The target is a PAAR domain-containing protein from Pseudomonadota, and the sequence shown may be just one domain of it. Its site is a short strand and a nearby loop, both offering backbone for hydrogen bonds, with hydrophobic side chains alongside.

Target sequence: MLNNNVIVKGDITSHGGEVLEGCDDIQVEGIPVALIGHRVSCPRCEGTFLIEAGGATLQVNGRPVALEGMHTSCGAQLLARKKSLNARS

The starting design is a 92-residue minibinder: SDLPPLTLTAKPGIDIDLDLYDDEDDTLKVRLDVKINGDTVLSQTLEKGKIYRLKLKVKDANGEREFLYVFDSDEYKGKPLPLPDNLTIRIN

This is the structural model for those sequences.
């Protein structure tokens, strides 16, 4: 299991983008968990991009979760804004 | 390598607080504190030949229950644990 924080809808990227989607069926602190293939905005790359696989071993309905440090299809790195959800490293 | 998963099948209306440790060195492998709002299957891969300690709290409209399991990933397969009706856990 990765020790990185789980990414949720509304988390930001290293390009200043924002995670636009999450799975409403499973929520962390009331916020939908983001999964591989969910959309992310990117102002630097001027578009909407997708969360790419990055070695997460936890899956929701067969889709790996997005973790802090994983990347989008435009190369942005996902950043978790809340640390209370991370396992102790 | 492909290892047997820890699988949780959950119905809506429950909160799950799950800690999964390596039982030999006390390393925390998984920490989840989630609310389930729809039918959800959670799957976590396990390392072969490891002893795990699963601490699980399940809260629903009827209250909170706490469960503690120590298991070998090689010995548990396909057998549901004795949990409330709104949550099934399998170790395949």
């Amino acid at each position: 299991m990765l020790n990185n924080n789980v990414i949720v809808k509304g988390d930001i990227t290293s390009h200043g983008g924002e995670v636009l989607e999450g799975c409403d069926d499973i929520q962390v602190e009331g916020i939908p968990v983001a999964l591989i293939g969910h959309r992310v905005s990117c102002p630097r790359c001027e578009g909407t991009f997708l969360i790419e696989a990055g070695g997460a071993t936890l899956q929701v309905n067969g889709r790996p979760v997005a973790l802090e440090g994983m990347h989008t299809s435009c190369g942005a790195q996902l950043l978790a804004r809340k640390k209370s959800l991370n396992a102790r490293s | 390598s492909d290892l047997p998963p820890l699988t949780l099948t959950a119905k809506p209306g429950i909160d799950i607080d799950l800690d999964l440790y390596d039982d030999e060195d006390d390393t925390l492998k998984v920490r989840l504190d989630v609310k389930i709002n729809g039918d959800t299957v959670l799957s976590q891969t396990l390392e072969k030949g490891k002893i795990y300690r699963l601490k699980l709290k399940v809260k629903d409209a009827n209250g909170e229950r706490e469960f503690l399991y120590v298991f070998d990933s090689d010995e548990y397969k396909g057998k549901p644990l004795p949990l409330p009706d709104n949550l099934t856990i399998r170790i395949n």

All structures here are generated by a model, and every effect on binding is predicted from them rather than measured.

At the start, the binder's third strand and the following loop run along target D25 to Q27, while its fourth strand pairs with target T57 to N61. Binder V34, I36 and L42 gather around target I26. Each round makes several replacements in the binder and is compared with the parent sequence, the best design so far.

What happens when L32Y, D33E, V41L and L42R are made together? The variant comes out far behind in the prediction, and the model cannot place it reliably. In the parent, L32 rests on target L58, and L42 on target I26 and V60. A charged arginine probably suits that greasy patch poorly, though the other replacements may contribute.

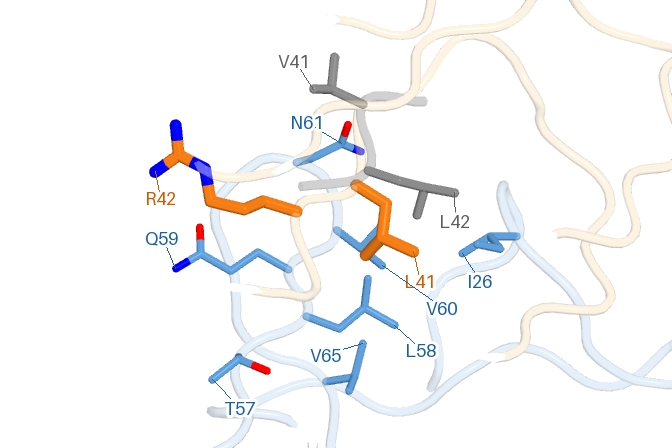
L42R and V41L, with the variant laid onto the parent's pose near target I26, V60 and N61; old side chains are gray, new ones orange and target residues blue. Throughout, dashed lines are the polar contacts of just the one model drawn; a bond that most other predictions lack is treated as absent in the text.

How does the parent sequence respond to K29A, L32N and T40L? Predicted affinity decreases sharply, and no dependable pose emerges. K29 only grazes target M1, and T40 lightly touches the region around target I26 and V60. L32N puts a polar amide where leucine meets target L58, a plausible cost.

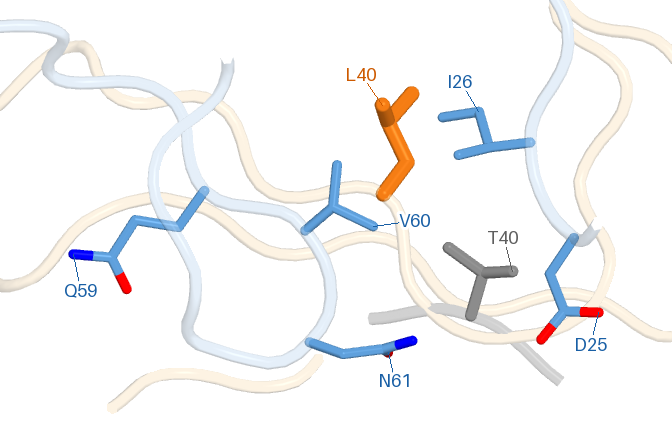
T40L, with the variant laid onto the parent's pose near target D25, I26, V60 and N61.

What about L18A, D23E and K35R? The set is predicted to be harmless, ranking about level with the parent, which is kept. Binder positions 18 and 23 have no lasting target contact before or after. The pose shifts and position 35 loses its backbone hydrogen bond to target Q27, so the contacts do not explain the even result.

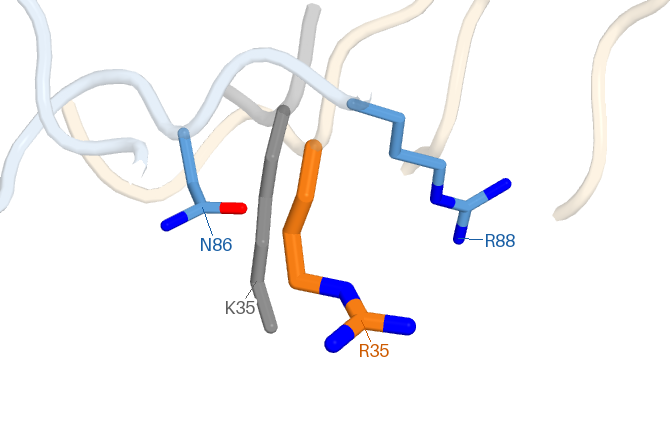
K35R, with the old binder laid onto the new pose near target N86 and R88.

Do L28F, K29S and D39E alter the prediction? They do: the variant is much less likely to bind, by the model, and its placement is uncertain. In the parent, L28 makes no steady contact, K29 skims target M1, and D39 skims target D25 and N61. Such faint contacts leave the drop unexplained.

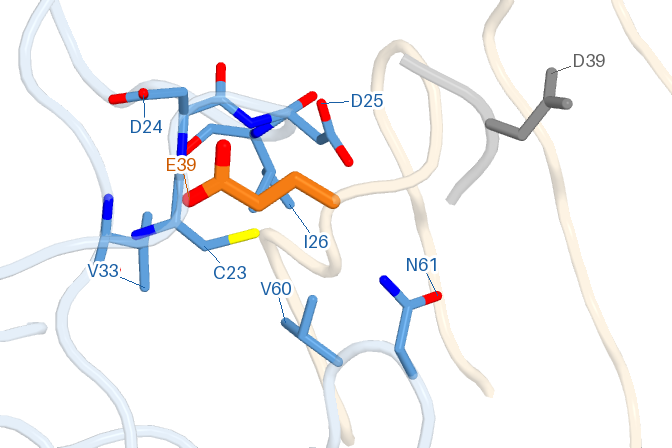
D39E, with the variant laid onto the parent's pose near target D24, D25 and N61.

The next round tries L28S, R31M, V41L and T45D; how does it fare? Predicted affinity is far lower, again without a trustworthy pose. L28 and R31 have no steady partners in the parent, but the backbones of V41 and T45 pair with target N61 and T57. Valine and threonine branch close to the backbone and favor strands, so losing both may loosen the fourth strand.

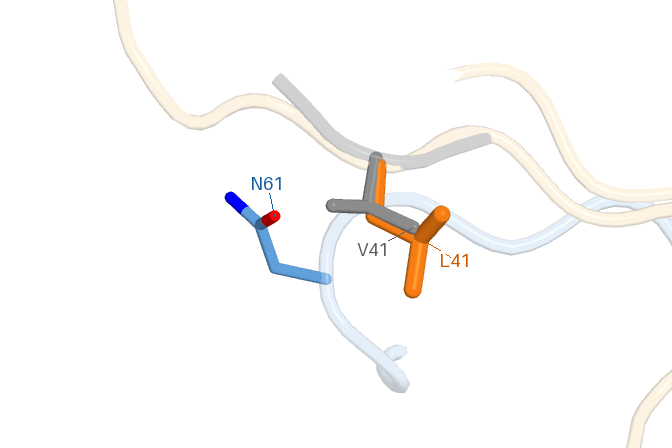
V41L beside target N61.

What follows from R31I, T40R and T45Y? The combination is predicted to be very harmful, and the model settles on no reliable arrangement. Larger side chains replace T40, which brushes target D25 and N61, and T45, which lies against target T57. Crowding at the strand's ends is possible, but no replacement is tested alone.

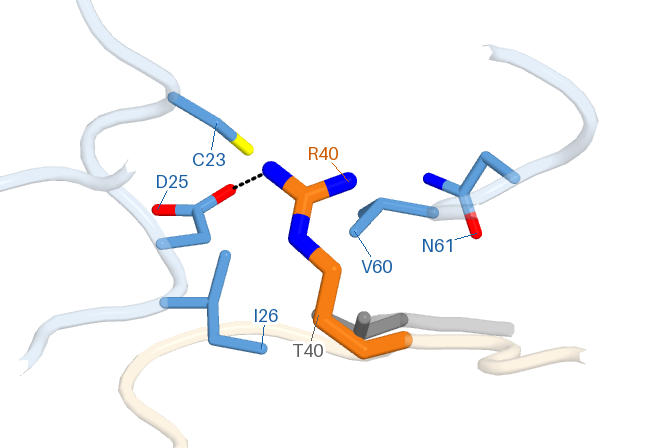
T40R near target D25, I26, V60 and N61.

Where do L28Y, V34M and S43F leave the design? Far behind the parent in the prediction. Y28 now grazes target N3, M34 still meets target I26, and F43 retains the backbone bond to target Q59. However, the pose shifts, separating binder L42 from target I26 and breaking the backbone bond between binder T45 and target T57. The damage may therefore lie away from the replaced residues.

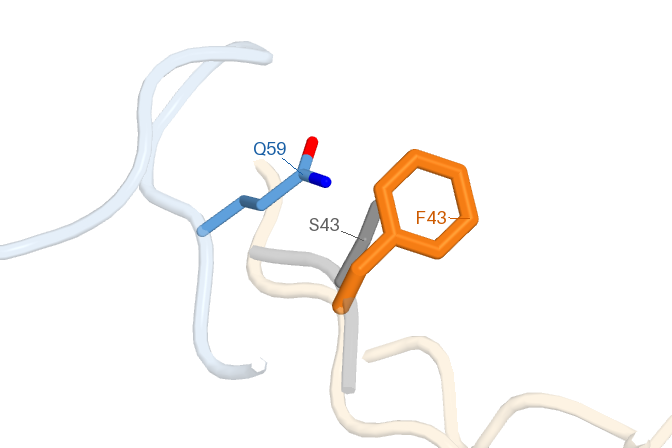
S43F beside target Q59.

How do L32M, G38K, D39P and Q44H compare with the parent? Predicted affinity decreases greatly. M32 only brushes target L58 and L85, and H44 still hydrogen-bonds to target T57 but fits less closely. In the loop, K38 leans on target D25 and P39 grazes target N61, while binder N37 trades close contact with target D25 for a bond to the backbone of target D24. Removing glycine and adding proline may strain this turn.

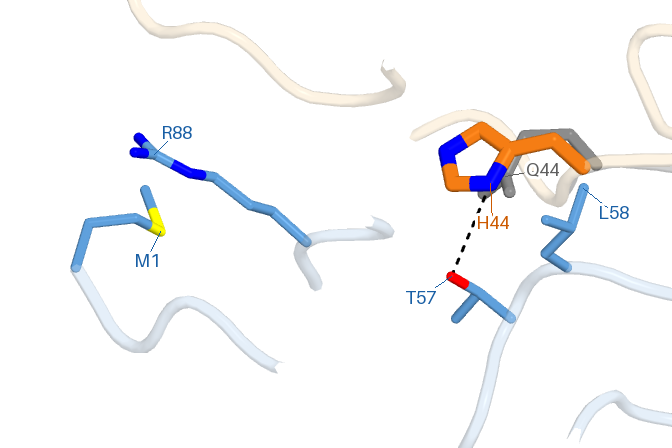
Q44H near target T57 and L58.

What is the effect of V30Y, G38R and T45H? By the model, this variant is far less likely to bind. Y30 reaches target L58 and A87, which valine did not, and R38 forms a salt bridge with target D25. H45 stays against target T57 but loses the backbone bond. The new side-chain contacts seem not to make up for lost strand pairing or the missing glycine.

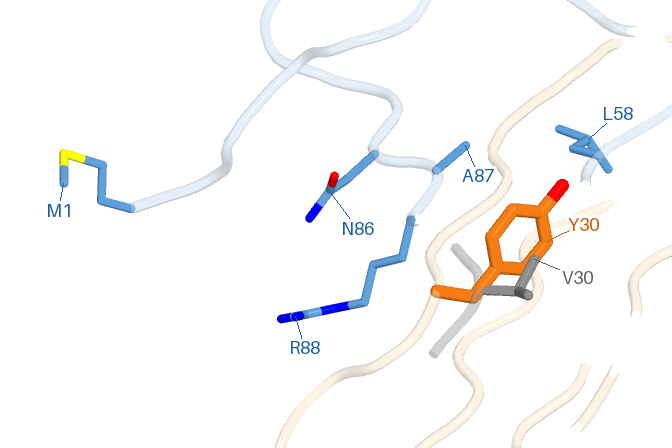
V30Y near target L58 and A87.

Suppose V30Y comes with L32Q, D33E and V34L instead? This set also comes out far behind in the prediction, with no credible pose. All the replacements fall in the third strand, where L32 normally meets target L58 and V34 meets target I26. A polar glutamine and a differently branched leucine could both disturb that hydrophobic face.

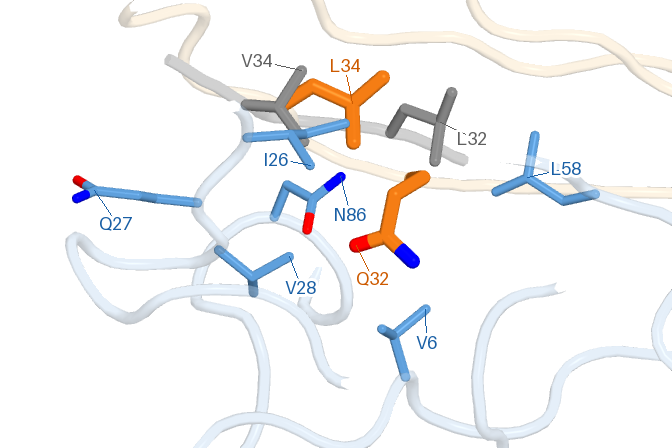
V34L and L32Q near target I26, V28 and L58.

What does the model make of N37Y, T40Y and V41S? Predicted affinity is much lower, and the binder's position is unresolved. In the parent, N37 bonds to the backbone of target D25 and to target Q27, while V41 pairs with target N61. Bulky rings around the turn, together with a weaker strand former at 41, may upset these bonds.

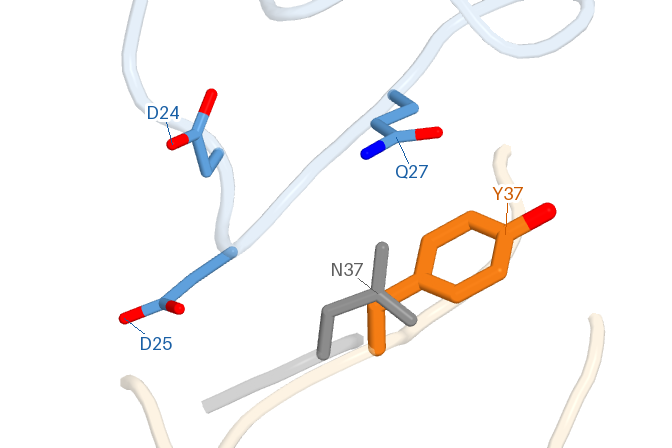
N37Y near target D24, D25 and Q27.

And R31V, G38P and Q44E? Together they are predicted to be strongly harmful. V31 grazes target N3, and E44 keeps its hold on target T57 while adding a bond to the backbone of target L58. P38 loses touch with the target, and binder N37 swaps its bond to target Q27 for bonds to target D24 and D25. Binder T45 also loses its backbone pairing with target T57, a loss the added bonds apparently fail to offset.

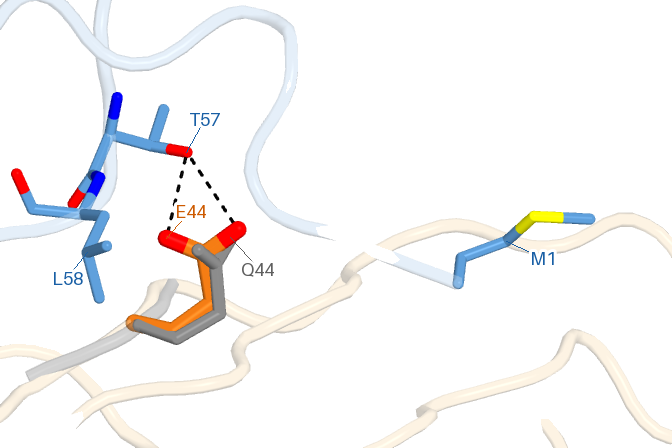
Q44E near target T57 and L58.

What comes of V30L, R31Q and K35R? Predicted affinity increases, and this variant becomes the parent sequence. Positions 30 and 31 previously had no steady contact. Now L30 lies against target M1, while Q31 pairs its backbone with target M1 and rests on target L2. R35 preserves the backbone bond to target Q27. Since K35R also appeared in an even round, the new contacts at 30 and 31 are the likelier explanation.

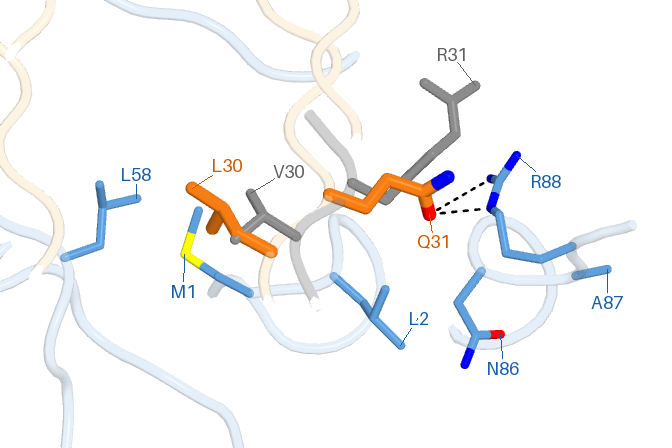
R31Q and V30L near target M1 and L2.

With that parent, what do K29V, L32M, N37K and S43Q do? The variant comes out ahead in the prediction, and all these replacements are carried forward. V29 gives up a backbone bond to target M1 and brushes target N3 and N86 to R88. M32 settles against target L85, whereas leucine had only grazed target N3 and L58. Binder L30 now meets target L58 and A87, and Q31 pairs with target N86.

Q43 keeps the backbone bond to target Q59. K37 keeps the one to target D25, whose negative charge may suit lysine, and lies along target Q27 instead of bonding to it. Binder G38 adds its own backbone bond to target D25. L32M also belonged to an earlier losing set, so any benefit from it seems to depend on context.

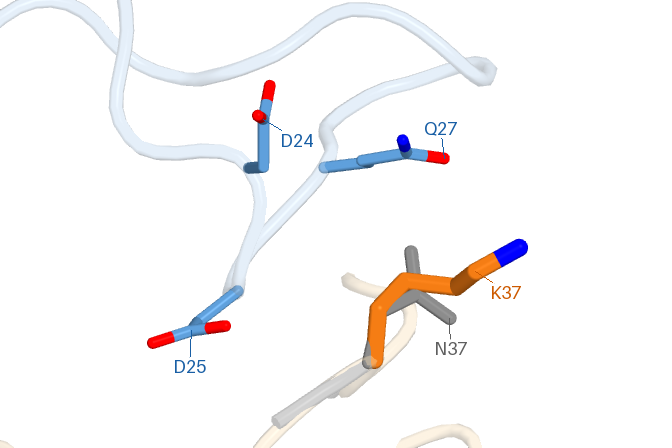
N37K near target D24, D25 and Q27.

How do D2N, D17S and V41T affect this design? Predicted affinity is lower. Binder positions 2 and 17 make no lasting target contact either way, and T41 retains valine's backbone bonds to target N61. The contacts offer no explanation.

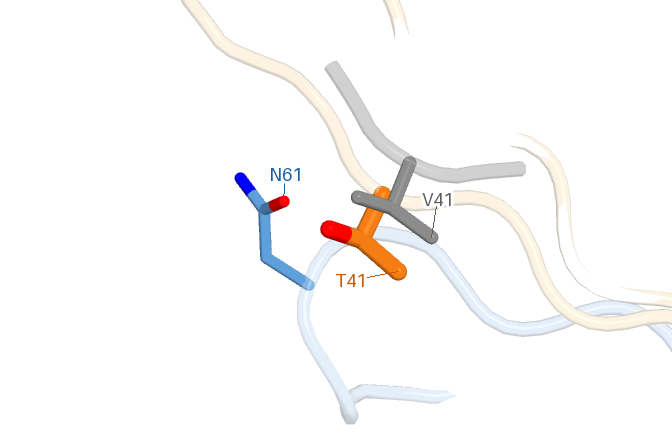
V41T beside target N61.

What if the replacements are L30I, M32G, R35Y and L42F? The variant is less likely to bind, by the model. Y35 still pairs with target Q27, F42 still covers target I26 and V60, and binder residues 27 to 29 gain bonds to target R88. But I30 only skims target L58 and A87, G32 has no side chain to lay against target L85, and binder K37 loosens from target Q27. Thinner hydrophobic contact plausibly outweighs the new bonds.

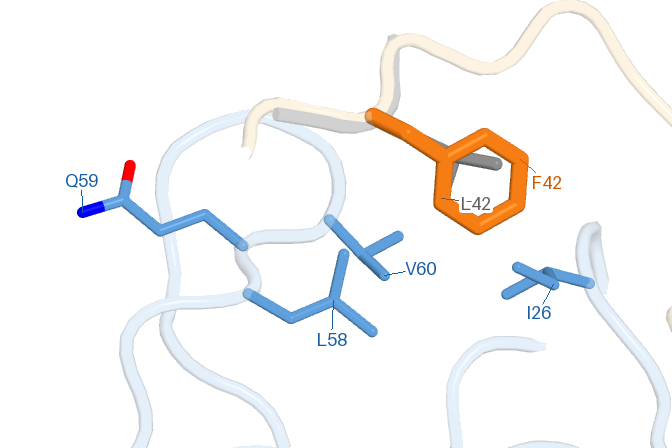
L42F near target I26 and V60.

Where do L30V, Q31W, R35K and G38A lead? To a large decrease in predicted affinity. K35 still pairs with target Q27, but the shorter V30 no longer reaches target L58 and A87. W31 lies on target N86 and R88 without glutamine's hydrogen bonds to target N86. A38 touches target D25 but loses the backbone bond, perhaps because the turn needs a shape that glycine adopts most easily.

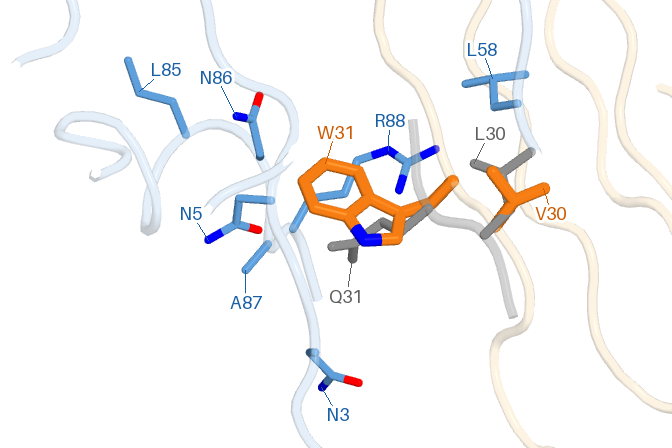
Q31W and L30V near target L58, N86, A87 and R88.

How do T27E, G38K and V41T turn out? They come out far behind in the prediction. E27 loses threonine's contact with target M1, while T41 again keeps its bonds to target N61. K38 rests against target D25 without glycine's backbone bond, so a favorable charge appears to be no substitute for that pairing.

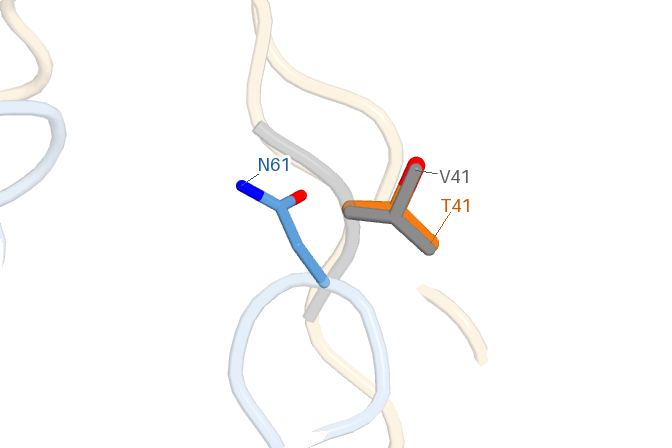
V41T next to target N61.

The best design overall carries K29V, V30L, R31Q, L32M, K35R, N37K and S43Q. It comes out ahead of the start in the prediction, and the model is confident in its interface.

Final sequence: SDLPPLTLTAKPGIDIDLDLYDDEDDTLVLQMDVRIKGDTVLQQTLEKGKIYRLKLKVKDANGEREFLYVFDSDEYKGKPLPLPDNLTIRIN

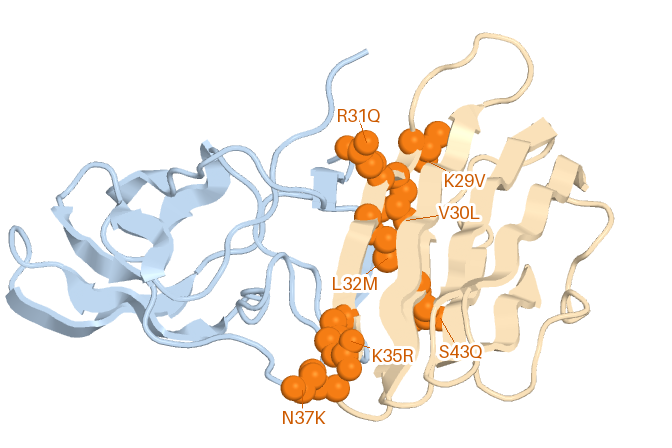
The whole final complex, with the target pale blue, the binder pale orange and the side chains that differ from the start as orange spheres.

Against this target, the predictions favor a binder that pairs backbone with several segments at once. Binder Q31 and D33 pair with target N86 and S84, and binder R35, K37 and G38 with target Q27 and D25. Binder V41, Q43 and T45 do the same with target N61, Q59 and T57.

Hydrophobic side chains fill the space between: leucine at binder position 30 for target L58 and A87, methionine at 32 for target L85, and V34, I36 and L42 around target I26. Glutamines at binder positions 31 and 44 supply hydrogen bonds to target N86 and T57.

The predictions also favor keeping binder G38, V41 and T45, since every set that changes one falls behind. They argue against polar residues or glycine at 32, a charge at 42, proline in the turn, and side-chain contacts gained at the expense of backbone pairing. Because the replacements always come in groups, each of these preferences remains an inference.